# Substitutions in an antibody Fv against a nucleotidyltransferase domain protein

The target was a polymerase beta nucleotidyltransferase domain-containing protein from Actinomycetes: MYRPLSELMSVSFGPVPVLTDALAGLEGVERAYIYGSWAARYNGEPGLPPADVDVLVVGAPDADAIFDLAEEASRRLRREVNVHRVSAAAWEARTDDPFLTSVRGRPLVRLNLDLEAQ

The starting Fv, numbered sequentially along each chain, was: VH: QVHLVQSGAEVKKPGASVKVSCKASGYTFTKYNIHWVRQAPGQRLEWMGWILMGFDITRYSQKFQDRVTITRDTSASTAYMELSSLRSEDTAVYYCALVLGRKGSPGFDIWGQGTMVTVSS VL: DIVMTQSPDSLAVSLGERATINCKSSQNLYHSDVGKNALAWYQQKPGQPPKLLFYWVSTRASGVPDRFSGSGSGTDFTLTISSLQAEDVAVYYCHQRLEQPYTFGGGTKVEIK

The predicted pose of the binder on its target:
Amino acid sequence: MYRPLSELMSVSFGPVPVLTDALAGLEGVERAYIYGSWAARYNGEPGLPPADVDVLVVGAPDADAIFDLAEEASRRLRREVNVHRVSAAAWEARTDDPFLTSVRGRPLVRLNLDLEAQ
Amino acid sequence: QVHLVQSGAEVKKPGASVKVSCKASGYTFTKYNIHWVRQAPGQRLEWMGWILMGFDITRYSQKFQDRVTITRDTSASTAYMELSSLRSEDTAVYYCALVLGRKGSPGFDIWGQGTMVTVSS
Amino acid sequence: DIVMTQSPDSLAVSLGERATINCKSSQNLYHSDVGKNALAWYQQKPGQPPKLLFYWVSTRASGVPDRFSGSGSGTDFTLTISSLQAEDVAVYYCHQRLEQPYTFGGGTKVEIK
């Protein structure tokens, strides 16, 4: 028999370690989250396996670096990685931006970018 | 502590290649990207390019794009910069450097000691 | 490419006096997402790699003495040493990190008069 696809994706090979490694050293990234259907599945909402991985990057990283990382992450994860960047000011202000309101109102998976603690 | 240690000085003839190593210690090697910067004697610093450690992606300054190759060996915690078709104007000190800060450190916090490359006939 | 122009090329200052180093960029260095100018300063002594002094114009790097200060905005930036010490003899570089290629100024050599 076989295990549920969502369990295998969460435990064995998942976007969290791949994206954490990619973003951890990138200058200008203050915080990063996975949102959308993948984050919903990760937090226990039932549904179809996510087709895409939606990533929110808070900060001001180099745009070419973000593009390259998203393209390579898509190849490694074998599914589309969509990166949306927002400034730290916009994220902290909690404006009435419909997109940010929607993202904040649903499950998020925060990436732990600060792995070097000594 | 985060440290970058570079290979020793080299003397090369025009047309040759040089490969400079940059060994990292004190952190998980893939956490920080490595930049390469050179400085000809008495001249300003020049950014050459970088390697994004997470996915081994490189970007080069257009000036060096046709001649520079930046690579890494994760098992050795070492980055490399290779410059081909050397000319006398490539005589310089070559540095590796990295940025520690995520939020507020756009400057290069950590530098290797530098590697002098002399190109002469 | 963003061109960074420093002045003067060299500066002779008596111990205890003020040294002022100017840097001008060919484009505005304001980063709208951060709300700050993407300008750093380095000190370089003979035979040594550069040492970071300031980033975001005026944010002090660890271990940089209080006599150093950074200021400016837009295209005009200044590094000031309020009371020159013997150990401050070095070449100083400004550096922009708004867009690649990241470019440096030509340097200002500070000497004791």
């Amino acid at each position: 028999m076989y295990r549920p696809l969502s369990e295998l994706m969460s435990v064995s090979f998942g976007p969290v370690p791949v994206l954490t490694d990619a973003l951890a050293g990138l200058e200008g990234v203050e915080r990063a989250y996975i949102y959308g259907s993948w984050a919903a599945r990760y937090n226990g909402e039932p549904g179809l396996p996510p087709a895409d991985v939606d990533v929110l990057v808070v900060g001001a990283p180099d745009a070419d670096a973000i593009f390259d990382l998203a393209e390579e992450a898509s190849r490694r994860l074998r599914r589309e990685v969509n990166v949306h960047r927002v400034s730290a000011a916009a994220w902290e202000a909690r404006t009435d931006d419909p997109f940010l309101t929607s993202v904040r109102g649903r499950p998020l998976v925060r990436l732990n970018l600060d792995l070097e603690a000594q | 502590q985060v440290h970058l240690v570079q290979s020793g000085a080299e003397v090369k003839k025009p047309g040759a290649s040089v490969k400079v190593s940059c060994k990292a210690s004190g952190y998980t090697f893939t956490k920080y990207n490595i930049h390469w910067v050179r400085q000809a004697p008495g001249q300003r610093l020049e950014w050459m390019g970088w390697i994004l450690m997470g996915f081994d992606i490189t970007r080069y300054s257009q000036k060096f794009q046709d001649r520079v190759t930046i690579t890494r060996d994760t098992s050795a915690s070492t980055a490399y910069m290779e410059l081909s078709s050397l000319r006398s104007e490539d005589t310089a000190v070559y540095y590796c450097a990295l940025v520690l800060g995520r939020k507020g450190s756009p400057g290069f916090d950590i530098w290797g000691q530098g590697t002098m490359v002399t190109v002469s006939s | 490419d963003i061109v960074m122009t420093q002045s003067p090329d060299s500066l002779a200052v008596s111990l205890g006096e003020r040294a002022t180093i100017n840097c001008k960029s060919s484009q505005n260095l304001y980063h709208s997402d951060v709300g700050k100018n993407a300008l750093a300063w380095y000190q370089q002594k003979p035979g040594q790699p550069p040492k970071l002094l300031f980033y975001w114009v005026s944010t002090r790097a660890s271990g940089v003495p209080d006599r150093f200060s950074g200021s400016g905005s837009g295209t005009d930036f200044t590094l000031t040493i309020s009371s020159l010490q013997a150990e401050d003899v070095a070449v100083y570089y400004c550096h922009q990190r708004l867009e690649q290629p990241y470019t440096f100024g030509g340097g200002t050599k500070v000497e004791i008069k």

At the site, the target loop around Glu27 faced both antibody chains. Beside it, target helices bearing Ala22 and Leu69 met the heavy chain's CDR-H2 loop, while target Ala60 and Arg85 faced the light chain.

All structures and outcomes here were computed, and none was measured. Each candidate was built on the best design so far, called the template.

## 1. Light arginine 97 to glutamine

Light Arg97, in CDR-L3, formed a salt bridge with target Glu27. The predicted change in binding with glutamine was a large decrease. The candidate could not be placed reliably, but losing the charge that complemented Glu27 was a likely cause.

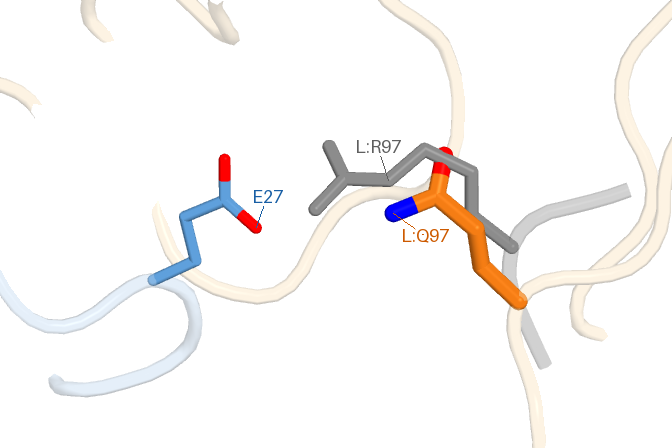
Light Arg97 (gray) to glutamine (orange), with target Glu27 (blue). Each close-up shows one of several predicted models, with close polar atoms joined by dashes; only those that persist from model to model count as bonds in the text.

## 2. Heavy phenylalanine 55 to tyrosine

Heavy Phe55, in CDR-H2, lay against target Val18, Ala22, Leu69, Glu72, Ala73 and Arg76. Tyrosine was predicted to leave the Fv binding about as tightly, and was not kept. It hydrogen-bonded to the target Val18 backbone but no longer touched Leu69 or Ala73, so the new bond may have offset reduced packing.

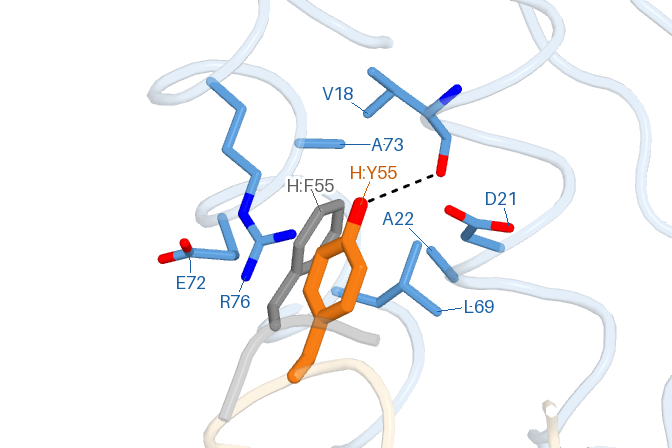
Heavy Phe55 to tyrosine, with target Val18, Ala22, Glu72 and Arg76.

## 3. Light aspartate 33 to proline

Light Asp33, in CDR-L1, made a salt bridge with target Arg85 and touched target Ser87. With proline, modelled affinity fell. No dependable structure emerged, though proline cannot pair with a charge and may also have strained the loop.

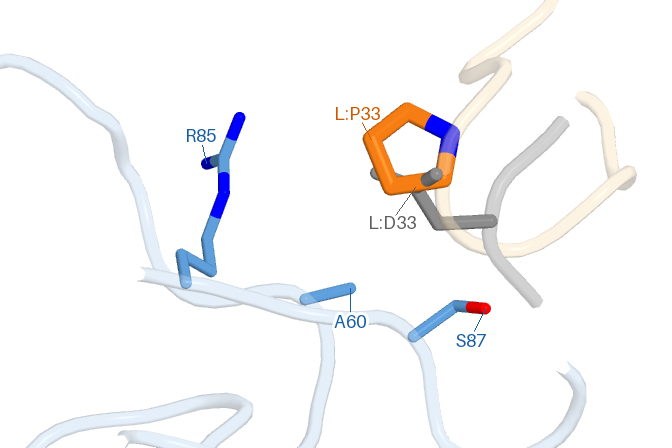
Light Asp33 to proline, with target Ala60, Arg85 and Ser87.

## 4. Heavy tyrosine 27 to serine and isoleucine 57 to asparagine

Heavy Tyr27, in CDR-H1, had no consistent target contact, while heavy Ile57, in CDR-H2, rested on target Asp68, Leu69 and Glu72. The candidate was expected to fall short of the template. Its placement was uncertain. Polar asparagine may have suited Leu69 poorly, but neither substitution was tested alone.

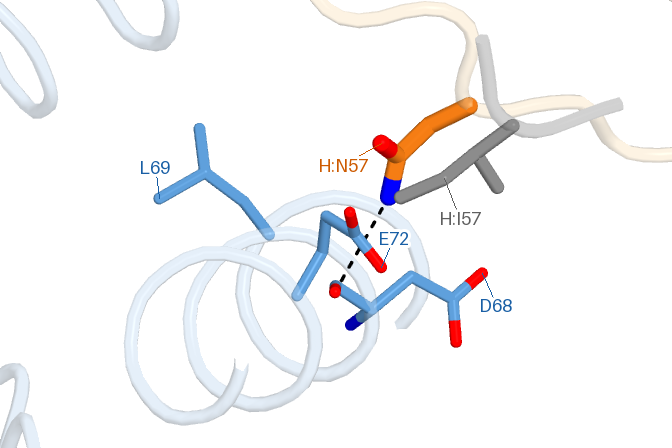
Heavy Ile57 to asparagine, with target Asp68, Leu69 and Glu72.

## 5. Light histidine 31 to alanine

Light His31, in CDR-L1, leaned on target Ala60. The alanine candidate's computed affinity came out behind the template's. Its contacts could not be established, but a methyl group may have been too small to fill the space or support the loop.

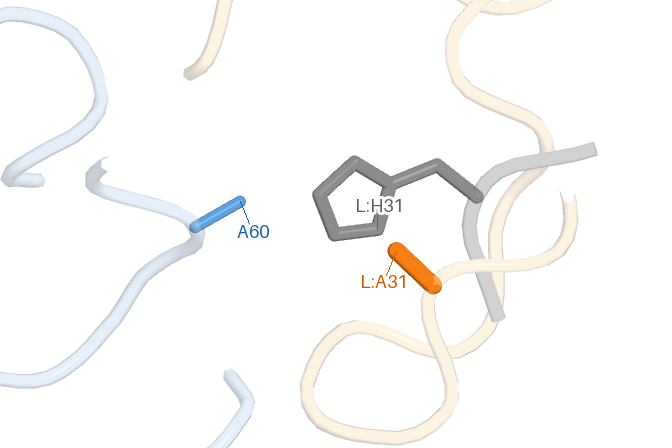
Light His31 to alanine, with target Ala60.

## 6. Heavy valine 99 to lysine

Heavy Val99, in CDR-H3, sat against target Glu27. Lysine produced a predicted loss in binding, with no trustworthy structure. Although the charges were complementary, Glu27 already engaged heavy His35 and light Arg97, perhaps leaving no room for another long, positive side chain.

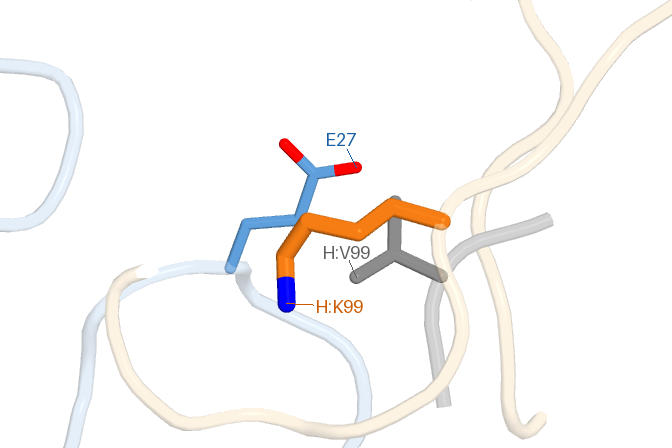
Heavy Val99 to lysine, with target Glu27.

## 7. Heavy tyrosine 27 to asparagine and leucine 100 to tyrosine

In the template, still the starting Fv, neither heavy Tyr27 nor heavy Leu100, in CDR-H3, touched the target consistently. The predicted change in binding was an increase, and this candidate became the template. Both new residues only grazed target Gln118, while heavy Asn33 and Leu52 gained packing against target Glu27 and Gly25, respectively. These small shifts did not clearly explain the gain.

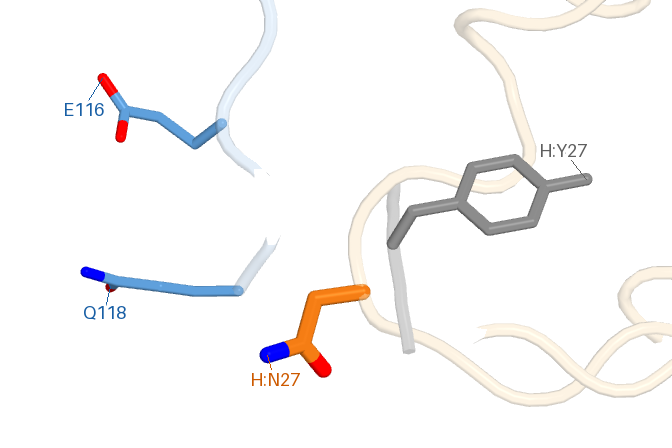
Heavy Tyr27 to asparagine, with target Glu116 and Gln118.

## 8. Heavy proline 106 to phenylalanine

Heavy Pro106, in CDR-H3, had no stable contact with the target. Phenylalanine was predicted to leave the Fv binding more tightly, and was carried forward. It settled against target Gly28, where the absence of a side chain probably let a ring approach the backbone.

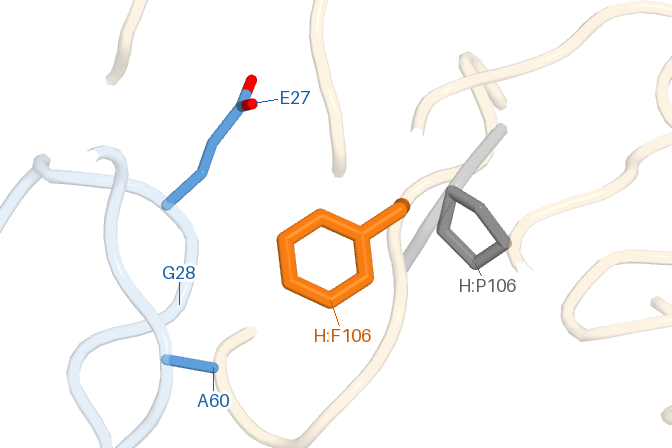
Heavy Pro106 to phenylalanine, with target Glu27, Gly28 and Ala60.

## 9. Heavy tyrosine 32 to histidine and phenylalanine 55 to arginine

Heavy Tyr32, in CDR-H1, brushed target Gly25, and heavy Phe55 spanned the two target helices. With both replaced, modelled affinity fell sharply. No reliable complex was obtained. Arginine plausibly fitted badly in a partly hydrophobic patch beside positive target Arg76, though its effect was not isolated.

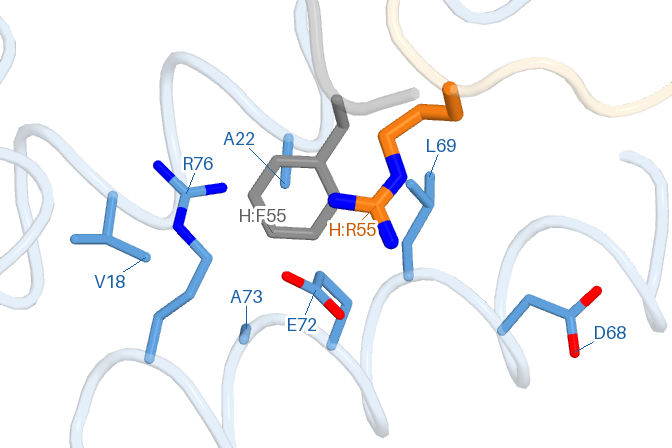
Heavy Phe55 to arginine, with target Val18, Leu69, Glu72 and Arg76.

## 10. Heavy glycine 104 to isoleucine

Heavy Gly104, in CDR-H3, made no lasting target contact. Given isoleucine, the candidate was expected to surpass the template, and replaced it. The branched side chain covered target Gly28 and Glu30. This packing apparently outweighed the contacts that heavy Arg102 lost with target Ala24 and Glu30.

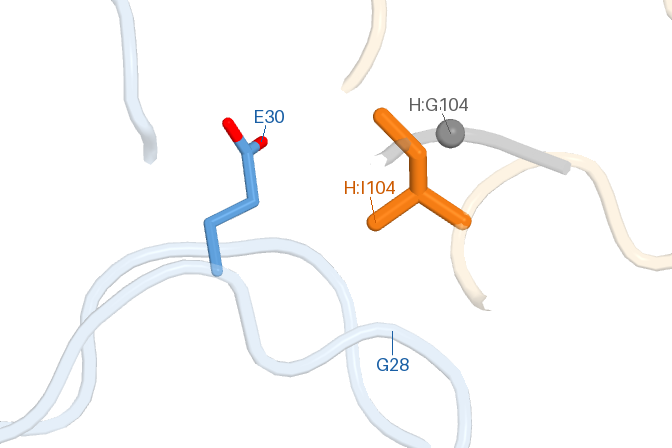
Heavy Gly104 to isoleucine, with target Gly28 and Glu30.

## 11. Light aspartate 33 to alanine

Light Asp33 now touched target Ala60 and Ser87 and still paired with target Arg85. The alanine candidate's predicted affinity came out behind. Only the Ala60 contact survived. Since proline had also lowered predicted binding, the missing salt bridge was the simplest shared explanation.

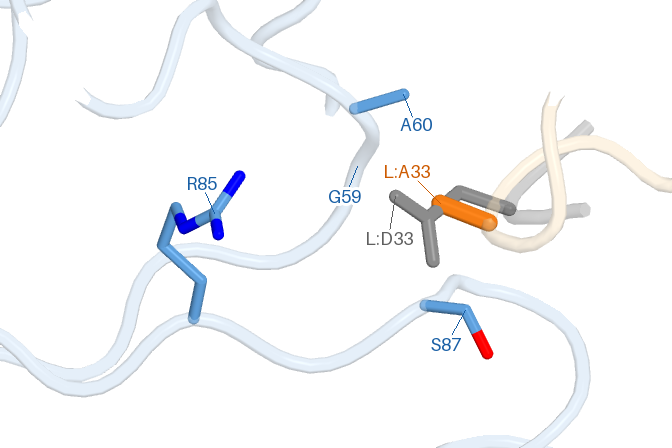
Light Asp33 to alanine, with target Ala60, Arg85 and Ser87.

## 12. Heavy phenylalanine 55 to histidine

Heavy Phe55 still occupied the patch between the target helices. Histidine produced a large loss in computed binding. It hydrogen-bonded to target Glu72 and the Asp21 backbone, but lost contact with Val18, Ala73 and Arg76. Polar bonds from a smaller ring seemingly could not replace broad hydrophobic packing.

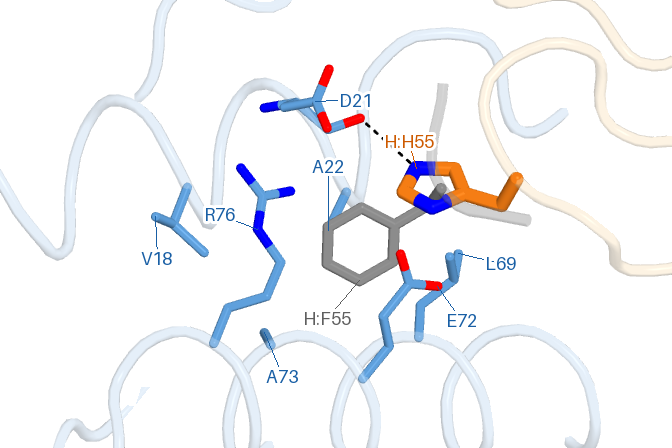
Heavy Phe55 to histidine, with target Val18, Asp21, Leu69 and Glu72.

## 13. Heavy tyrosine 32 to histidine and glycine 54 to alanine

Heavy Tyr32 skimmed target Gly25, and heavy Gly54, in CDR-H2, scarcely reached target Arg76. Predicted binding increased, and both substitutions entered the template. Heavy Ala54 nestled against target Asp21 and Ala22, with a backbone hydrogen bond to Arg76, whereas heavy His32 only brushed target Gly25 and Leu115. The added methyl may have filled a gap, but the two contributions could not be separated.

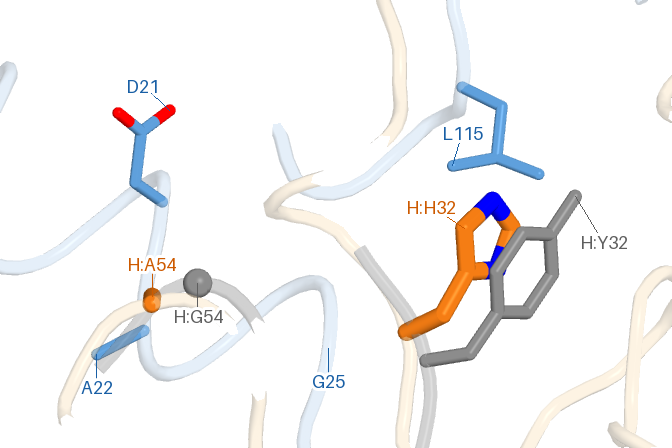
Heavy Gly54 to alanine and Tyr32 to histidine, with target Asp21, Ala22, Gly25 and Leu115.

## 14. Heavy lysine 31 to histidine

Heavy Lys31, in CDR-H1, lay along target Ala24 and Leu115. The histidine candidate was expected to roughly equal the template, and was not adopted. Histidine instead touched and hydrogen-bonded to target Asp21, apparently an even trade.

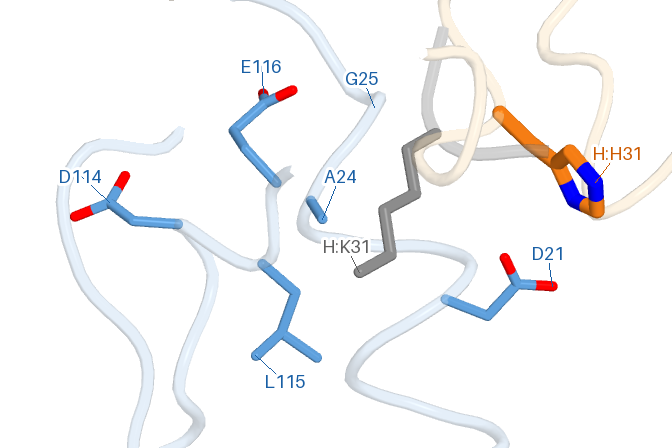
Heavy Lys31 to histidine, with target Asp21, Ala24 and Leu115.

## 15. Heavy phenylalanine 55 to leucine and light valine 34 to leucine

Heavy Phe55 bridged the target helices, while light Val34, in CDR-L1, just reached target Ala60. The candidate's modelled affinity came out behind the template's. Light Leu34 made fuller contact with Ala60, but heavy Leu55 kept only target Ala22, Leu69 and Glu72. Its shorter reach may have caused the loss, although the paired substitution left this uncertain.

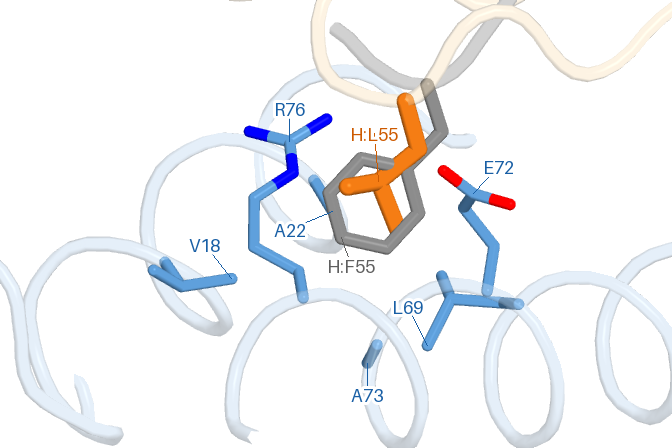
Heavy Phe55 to leucine, with target Val18, Ala22, Leu69 and Glu72.

## 16. Heavy asparagine 33 to isoleucine

Heavy Asn33, in CDR-H1, hydrogen-bonded to the backbone of target Gly25 and Glu27 and rested against the latter. Isoleucine produced essentially no net change in predicted binding, so the template stayed. It packed against target Leu26 and Glu27, which probably compensated for the lost hydrogen bonds.

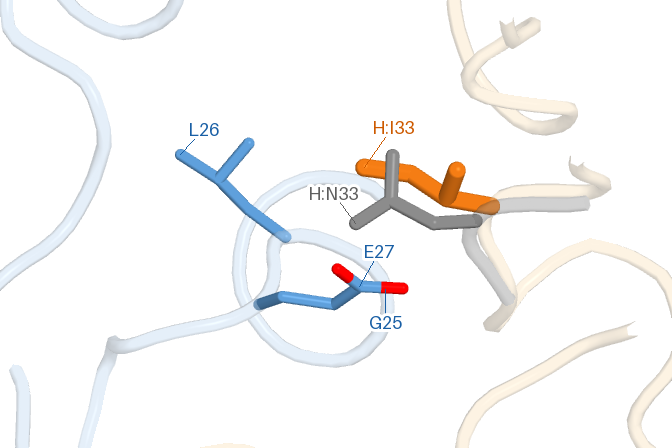
Heavy Asn33 to isoleucine, with target Gly25, Leu26 and Glu27.

## The final design and what the target favored

Candidate 13 was the best overall: VH: QVHLVQSGAEVKKPGASVKVSCKASGNTFTKHNIHWVRQAPGQRLEWMGWILMAFDITRYSQKFQDRVTITRDTSASTAYMELSSLRSEDTAVYYCALVYGRKISFGFDIWGQGTMVTVSS VL: DIVMTQSPDSLAVSLGERATINCKSSQNLYHSDVGKNALAWYQQKPGQPPKLLFYWVSTRASGVPDRFSGSGSGTDFTLTISSLQAEDVAVYYCHQRLEQPYTFGGGTKVEIK

It carried heavy Asn27, His32, Ala54, Tyr100, Ile104 and Phe106, with the light chain unchanged. Its interface was modelled with confidence, and it was predicted to bind far better than the starting Fv.

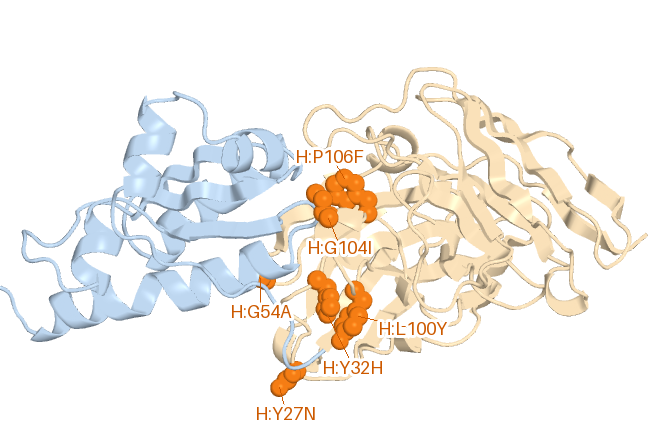
The final complex, with the target pale blue, the Fv pale orange and the substituted side chains as orange spheres.

The predictions favored a large aromatic ring, phenylalanine or tyrosine, at heavy 55 between the target helices. They also favored two charge pairs: light Arg97 with target Glu27, and light Asp33 with target Arg85. The clearest individual gains came from bulky hydrophobic side chains at heavy 104 and 106, around target Gly28. Support for a small alanine at heavy 54 and a nonpolar isoleucine at heavy 57 came only from paired substitutions, while heavy 31 and 33 each tolerated the alternative tried.

The predictions disfavored breaking either salt bridge, trimming light His31, or replacing compact heavy Val99 with lysine. Every candidate with a smaller or charged residue at heavy 55 also lost predicted affinity, even when that residue formed new hydrogen bonds.